Nanobody variants against a YopX domain protein

The starting design was a 112-residue nanobody modelled against a YopX domain-containing protein from Bacillales.

Target: MDKKIQVSRPIKFRAWDVFAKEMDYEVTIDPDGKVAAFNPLDGQYVRGFSDDEKVLMQYTGLKDRNGKEIYEGDVIQMDCGCDSEYGCSHGPWHGYVKWDPETASYELRDMDGRWSGEAFEESMTDEYLVVGNIYETPLEDTP

Starting nanobody: EVQLVESGGGLVQAGGSLRLSCVASGITIDNHLMAWYRQPPGNERDWVATIWGTRTFYADSVKGRFTVSRDNAKNTLYLQMNSLEPEDTATYYCWDAPYEIWGQGTLVTVSS

This is the structural model for those sequences.
């Protein structure tokens, strides 16, 4: 059989609409890497939105423990890892996903905006729970 | 154009209280993950508190004494500081995670 070129992950984006204050998961990217604007009457490409209009976030290629896709800017909860049989006084850890151009990779930052010291990686996805993103109110399904 | 401006700093006696404000302009901070930091004289900037939606997070050194809050109608972040101690003396900064912008700071001096 001929060797087939495989894409390692889906390449897709979401965008925060600055004026509407909404996350849009149905975006098209123009050749300059901007969210594309289309004429509503004929569907033709008009221009790319500026970063002041729509903020682009890429899908990381990883899913959380419930199969929810993890995007740049998402807030991740990780439980303490203590034995829950007796009870645990540790609260869950929170951090958010950010692109680090120095390492050309996504990193986890603490809620203080600094690198957490933890890698963002597939081997840890059973520990991740997406609980929201840094633009919006936390998802209802957290504590 | 886009900026955060802190106010409310000043001189206060130990045990006193102050409320800091951070007014955002050029952006809407509704529900953003935002934080307060402080830089003591001659030291590095230290994290103080973070707010995300209604959730709040605090450095151990300020838990129970400081409260972060937000008024979306005024586009303003607050830090209520109670039971102030001399080691709370610092320039206080607000920070917005989505846009990664800092305010210019407001000086708090706590005298014994």

Every structure and outcome here was computed, with no assay behind it. Numbering runs sequentially along each chain, without an antibody scheme.

The nanobody sat across the target's strand residues Val75, His94 and Tyr96 and the loops around Met111 and Ile134. CDR1 ran along the target's Ile134 to Thr137 and reached Lys21, while CDR2 lay between Met111 and Pro138. Framework residues met the target's loop at Asp112, and CDR3 touched Ile134, Tyr135, Lys98 and Arg109. All changes were made in the nanobody, each on the best design so far, called the parent sequence.

The first mutant was Arg55Asn in CDR2, where the arginine hydrogen-bonded to target His94 and packed on Pro138. Predicted binding was much weaker. Asparagine only grazed Pro138, probably being too short to reach either partner well.

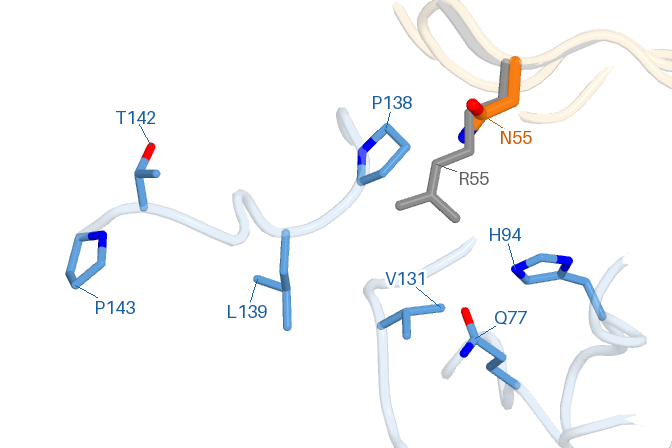
Arg55Asn near target His94 and Pro138, with the old side chain gray, the new one orange and target residues blue. In every panel, a dashed line is a polar contact in that particular model; the discussion ignores those that don't recur across predictions.

Asp30Pro/Leu33Tyr/Arg55Phe paired that position with two in CDR1. Asp30 had formed a salt bridge with target Lys21, and Leu33 had packed on Tyr96, Met111 and Ile134, with a backbone hydrogen bond to Ile134. The mutant was predicted to bind more weakly. Its pose shifted: Pro30 lacked a steady partner, Tyr33 moved to target His94, Met111 and Asp112, and Phe55 lay on Pro138 to Glu140. Losing much of CDR1's hold may explain the result.

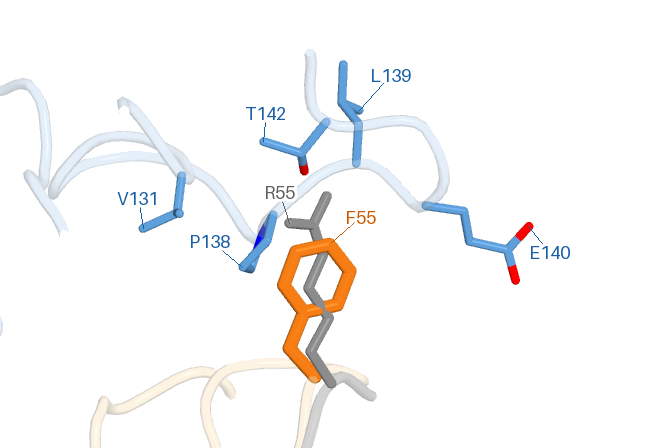
Arg55Phe near target Pro138, Leu139 and Glu140, with the old nanobody laid onto the new pose.

Arg55Tyr/Tyr99Met/Glu100Arg again replaced the arginine, along with two CDR3 residues. Tyr99 had brushed target Val18, Val55 and Tyr135, and Glu100 had formed salt bridges with Lys98 and Arg109. Predicted binding fell sharply, and no reliable pose emerged. An arginine facing those positive charges could be repelled, although it was not tested alone.

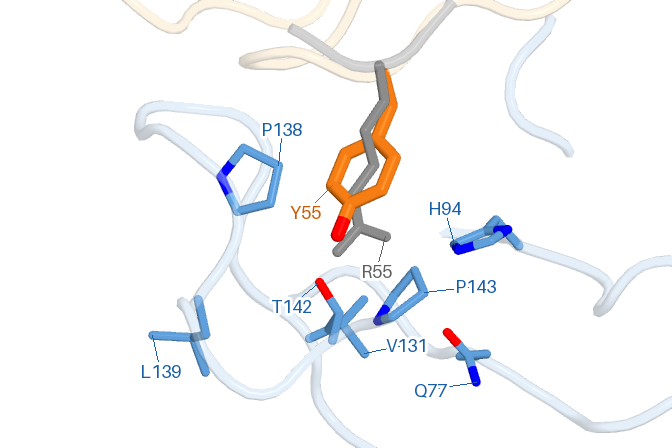
Arg55Tyr laid onto the earlier pose, near target His94 and Pro138.

Pro98Lys changed the CDR3 proline resting on target Ile134 and Tyr135. Binding was predicted to be far weaker, with the complex left uncertain. A flexible, charged side chain presumably suited this hydrophobic patch less well than a compact ring that also stiffens the loop.

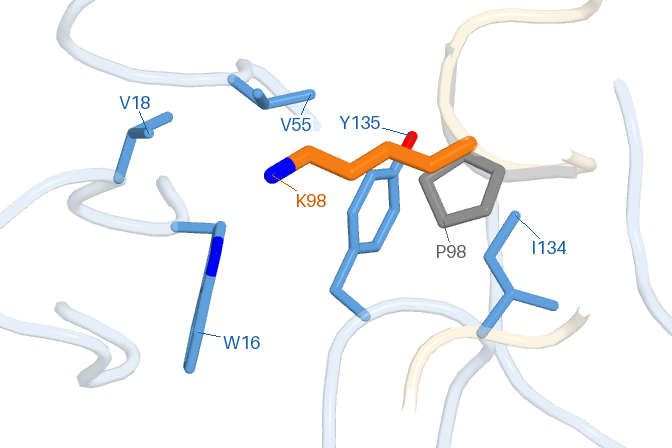
Pro98Lys beside target Ile134 and Tyr135.

Pro98Glu/Tyr99Lys put the opposite charge on that patch and replaced the lightly engaged tyrosine. Predicted binding was weaker. Glu98 kept target Tyr135 but lost Ile134, and Lys99 found no steady contact, again suggesting that charge substituted poorly for proline.

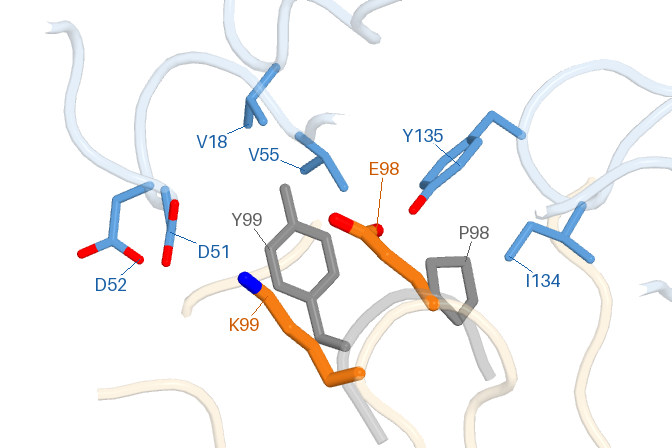
Pro98Glu/Tyr99Lys near target Val18, Ile134 and Tyr135.

Leu33Phe/Arg55Glu/Phe57Tyr altered the leucine on target Ile134, the arginine at His94, and a CDR2 phenylalanine packed on His94 and Met111. The prediction was for weaker binding. Phe33 exchanged target Tyr96 for Val75, Glu55 kept only Pro138, and Tyr57 only His94. The CDR2 losses offer an explanation, but the changes could not be separated.

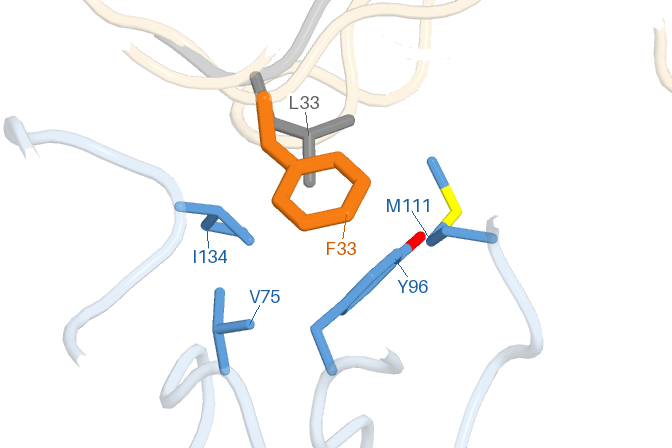
Leu33Phe among target Val75, Tyr96, Met111 and Ile134.

His32Tyr changed a CDR1 residue lying against target Tyr135. Predicted binding was stronger, and this became the parent sequence. Tyrosine kept Tyr135 and also packed on and hydrogen-bonded to target Trp16, so the larger ring probably filled this aromatic corner better.

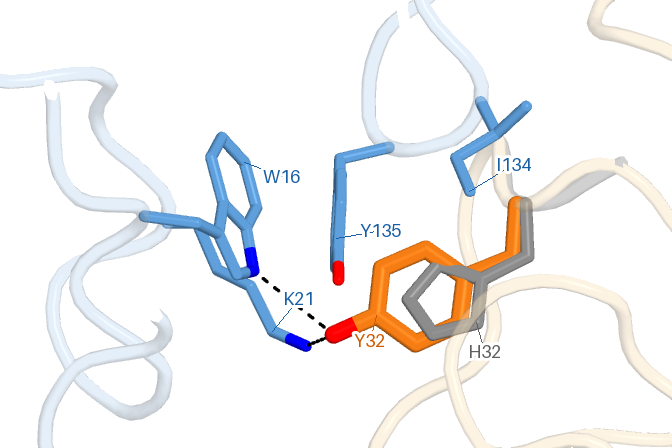
His32Tyr beside target Trp16 and Tyr135.

Leu33Trp/Glu100Asp enlarged the leucine, then touching target Met111 and Ile134, and shortened the acid paired with Lys98 and Arg109. The mutant was predicted to bind more strongly, and both changes were carried forward. Trp33 added target Val75 and Tyr96 while keeping the backbone bond, and Asp100 preserved the salt bridges. Broader hydrophobic packing is a plausible cause, though neither change was isolated. The gain came despite Arg55 losing its hydrogen bond to target His94.

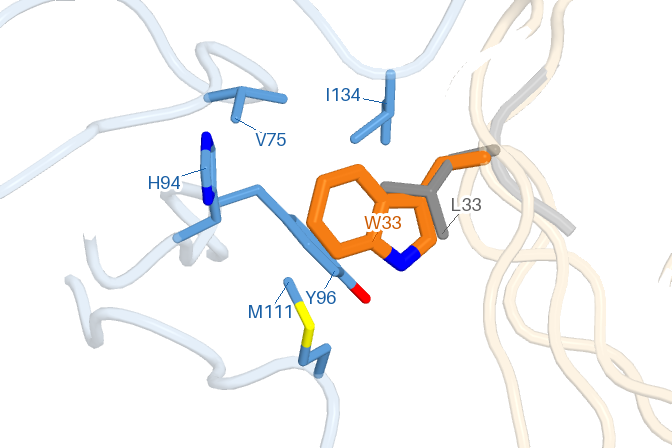
Leu33Trp among target Val75, Tyr96, Met111 and Ile134.

Trp33Val/Asp100Trp revisited that hydrophobic contact and those salt bridges. Predicted binding became much weaker, and the nanobody could not be placed reliably. Valine likely left the patch underfilled, while tryptophan offered the target's basic pair no countercharge.

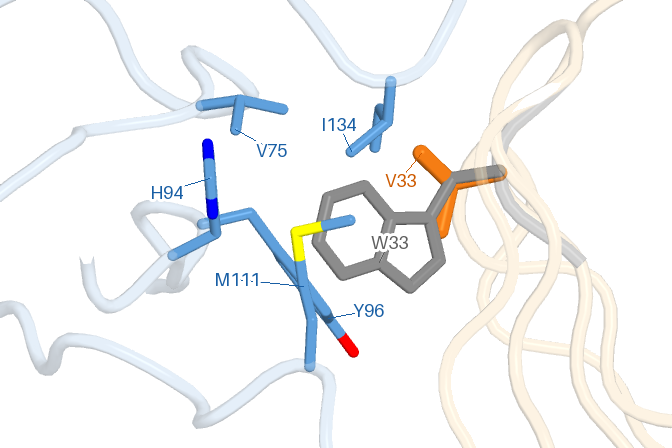
Trp33Val near target Val75, Tyr96, Met111 and Ile134.

In Asn31Ser/Tyr32Lys/Phe57Ile, the old residues had touched target Glu136 and Thr137, Trp16 and Tyr135, and His94 and Met111, respectively. Far weaker binding was predicted. With no trustworthy pose, the loss of two aromatic rings was only a possible cause.

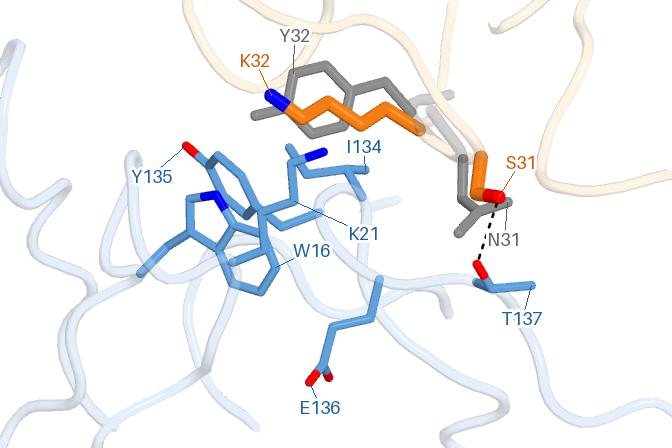
Asn31Ser/Tyr32Lys near target Trp16, Tyr135, Glu136 and Thr137.

Asn31Phe/Phe57Trp/Trp95Lys changed two of those positions again, plus a CDR3 tryptophan packed on target Tyr96. Predicted binding dropped steeply. The pose moved, and although Trp57 retained target His94 and Met111, neither Phe31 nor Lys95 held a partner. Tyr32 also left target Trp16, suggesting that CDR1 had been unseated.

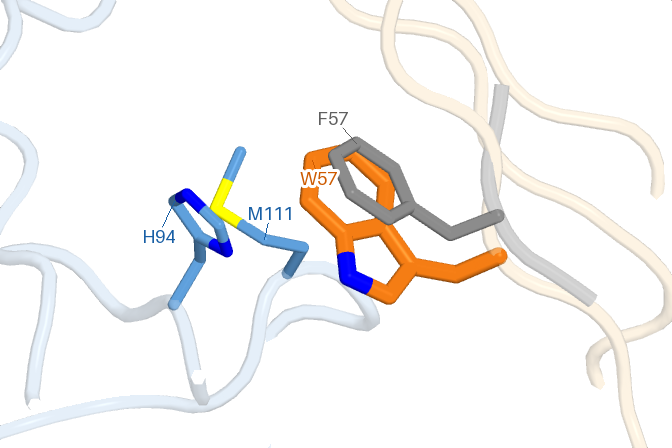
Phe57Trp against target His94 and Met111.

Asp30Trp/Thr50Ser/Trp52Tyr replaced the acid paired with target Lys21, a CDR2 threonine grazing Met111, and a CDR2 tryptophan. Trp52 had packed on target Val75, Val131, Gly132, Asn133 and Pro138, and hydrogen-bonded to the backbone of Asn133 and Glu136. Binding was predicted to be much weaker, with no dependable pose. Losing either the salt bridge or the tryptophan's fit could have contributed.

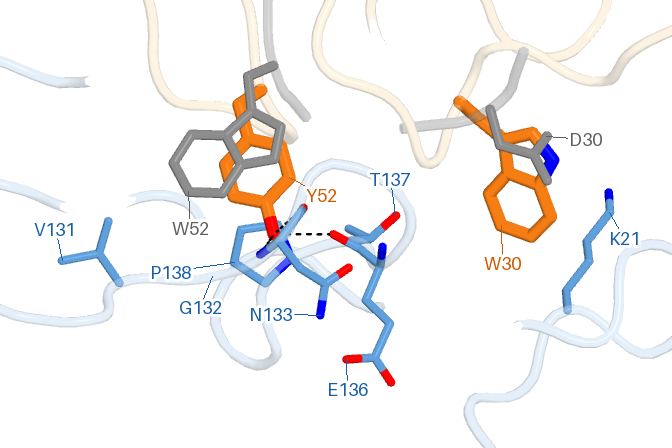
Trp52Tyr and Asp30Trp near target Lys21, Asn133, Glu136 and Pro138.

Tyr32Phe/Thr54Asp/Trp95Phe altered the tyrosine on target Trp16 and Tyr135, a CDR2 threonine brushing Asp141, and the tryptophan on Tyr96. Stronger binding was predicted, making this the parent sequence. Phe32 kept only target Tyr135, Asp54 had no steady contact, and Phe95 scarcely reached Tyr96. Pro98 gained a backbone hydrogen bond to target Tyr135, while Arg55 lost a salt bridge to Glu140. These contacts did not readily explain the gain, but the Trp16 contact appeared dispensable.

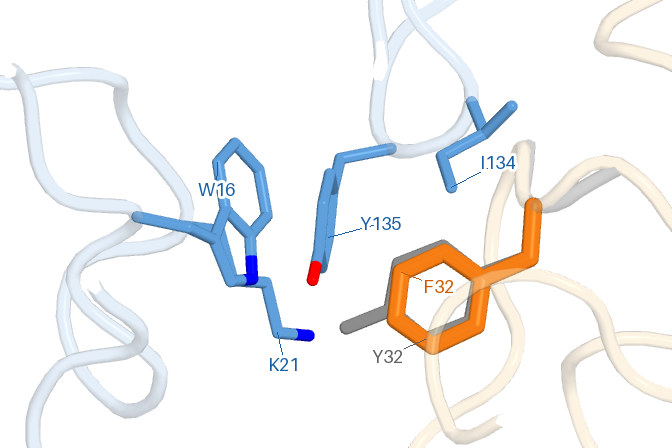
Tyr32Phe near target Trp16 and Tyr135.

Trp33Leu/Trp52His/Pro98Phe changed the residues covering target Met111 and Tyr96, Val131 to Asn133, and Ile134 and Tyr135, respectively. Predicted binding was far weaker, and no convincing complex formed. Leucine had served in the starting design, so the other two changes seemed likelier causes.

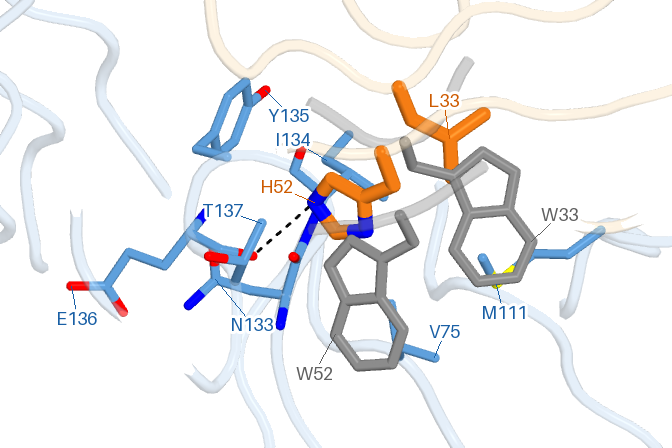
Trp52His and Trp33Leu near target Val75, Met111, Asn133 and Ile134.

Phe32Leu/Asp54His replaced the ring on target Tyr135 and an aspartate without a steady partner. A large loss of binding was predicted. Leu32 still touched Tyr135 and His54 remained unengaged, but Asp30 lost its salt bridge to target Lys21. The ring may have helped position CDR1, though an effect of the histidine could not be excluded.

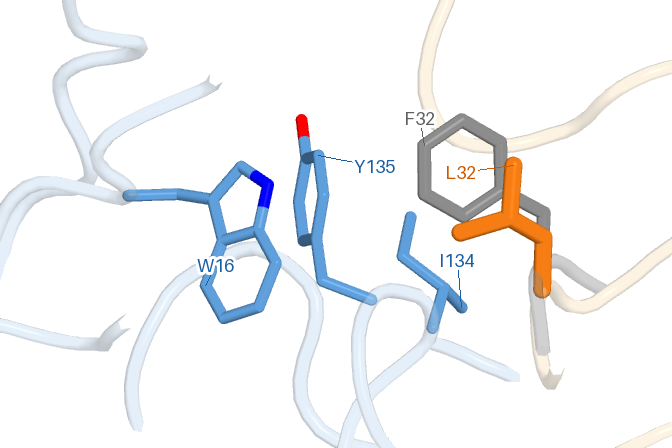
Phe32Leu near target Trp16, Ile134 and Tyr135.

Phe57Val shrank the side chain lying on target His94 and Met111. Predicted binding weakened. Valine made no steady contact, probably because it could not reach that surface.

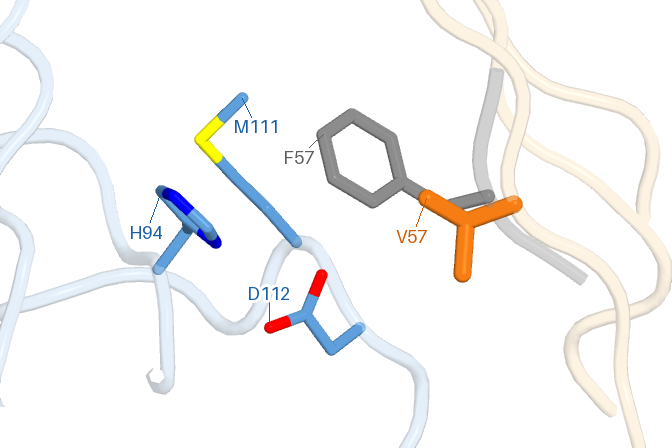
Phe57Val near target His94 and Met111.

Trp52Tyr alone replaced the tryptophan set between target Val75, Pro138 and the backbone around Asn133. Predicted binding was much weaker, without a reliable pose. Tyrosine apparently could not reproduce the indole's combination of broad packing and hydrogen bonding.

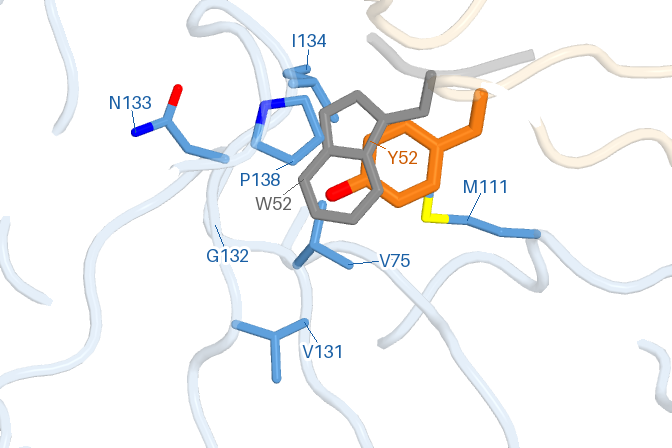
Trp52Tyr near target Val75, Val131, Asn133 and Pro138.

The best design overall carried His32Phe/Leu33Trp/Thr54Asp/Trp95Phe/Glu100Asp relative to the start. Its interface was modelled with confidence, and its predicted binding was far stronger.

Final nanobody: EVQLVESGGGLVQAGGSLRLSCVASGITIDNFWMAWYRQPPGNERDWVATIWGDRTFYADSVKGRFTVSRDNAKNTLYLQMNSLEPEDTATYYCFDAPYDIWGQGTLVTVSS

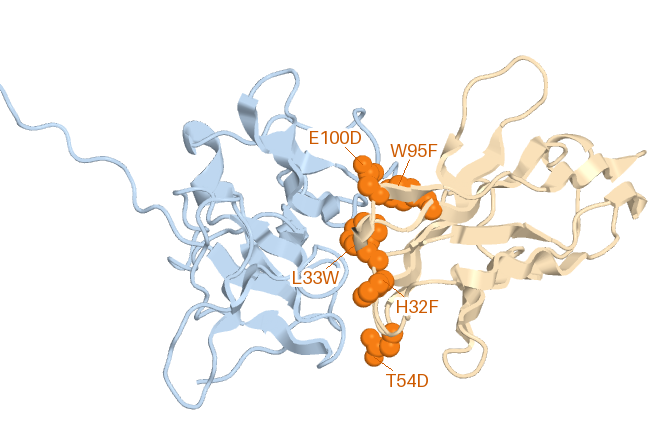
The final complex, with the target pale blue, the nanobody pale orange and side chains differing from the start as orange spheres.

For this target, the predictions favor a largely aromatic binding face. At nanobody position 52 they favor tryptophan against the target's Val131 to Asn133, and at 33 a tryptophan spanning Val75, Tyr96 and Met111 with its backbone bonded to Ile134. Position 32 suits phenylalanine or tyrosine against target Tyr135, 57 phenylalanine on His94 and Met111, and 98 proline on Ile134 and Tyr135. Arg55 is best kept beside target Pro138. Acids at 30 and 100 complement the target's Lys21 and its Lys98 and Arg109 pair, although those positions were only changed in combination. The predictions argue against shrinking the side chains at 52, 55 or 57, putting charge at 98, or giving up the acid at 100.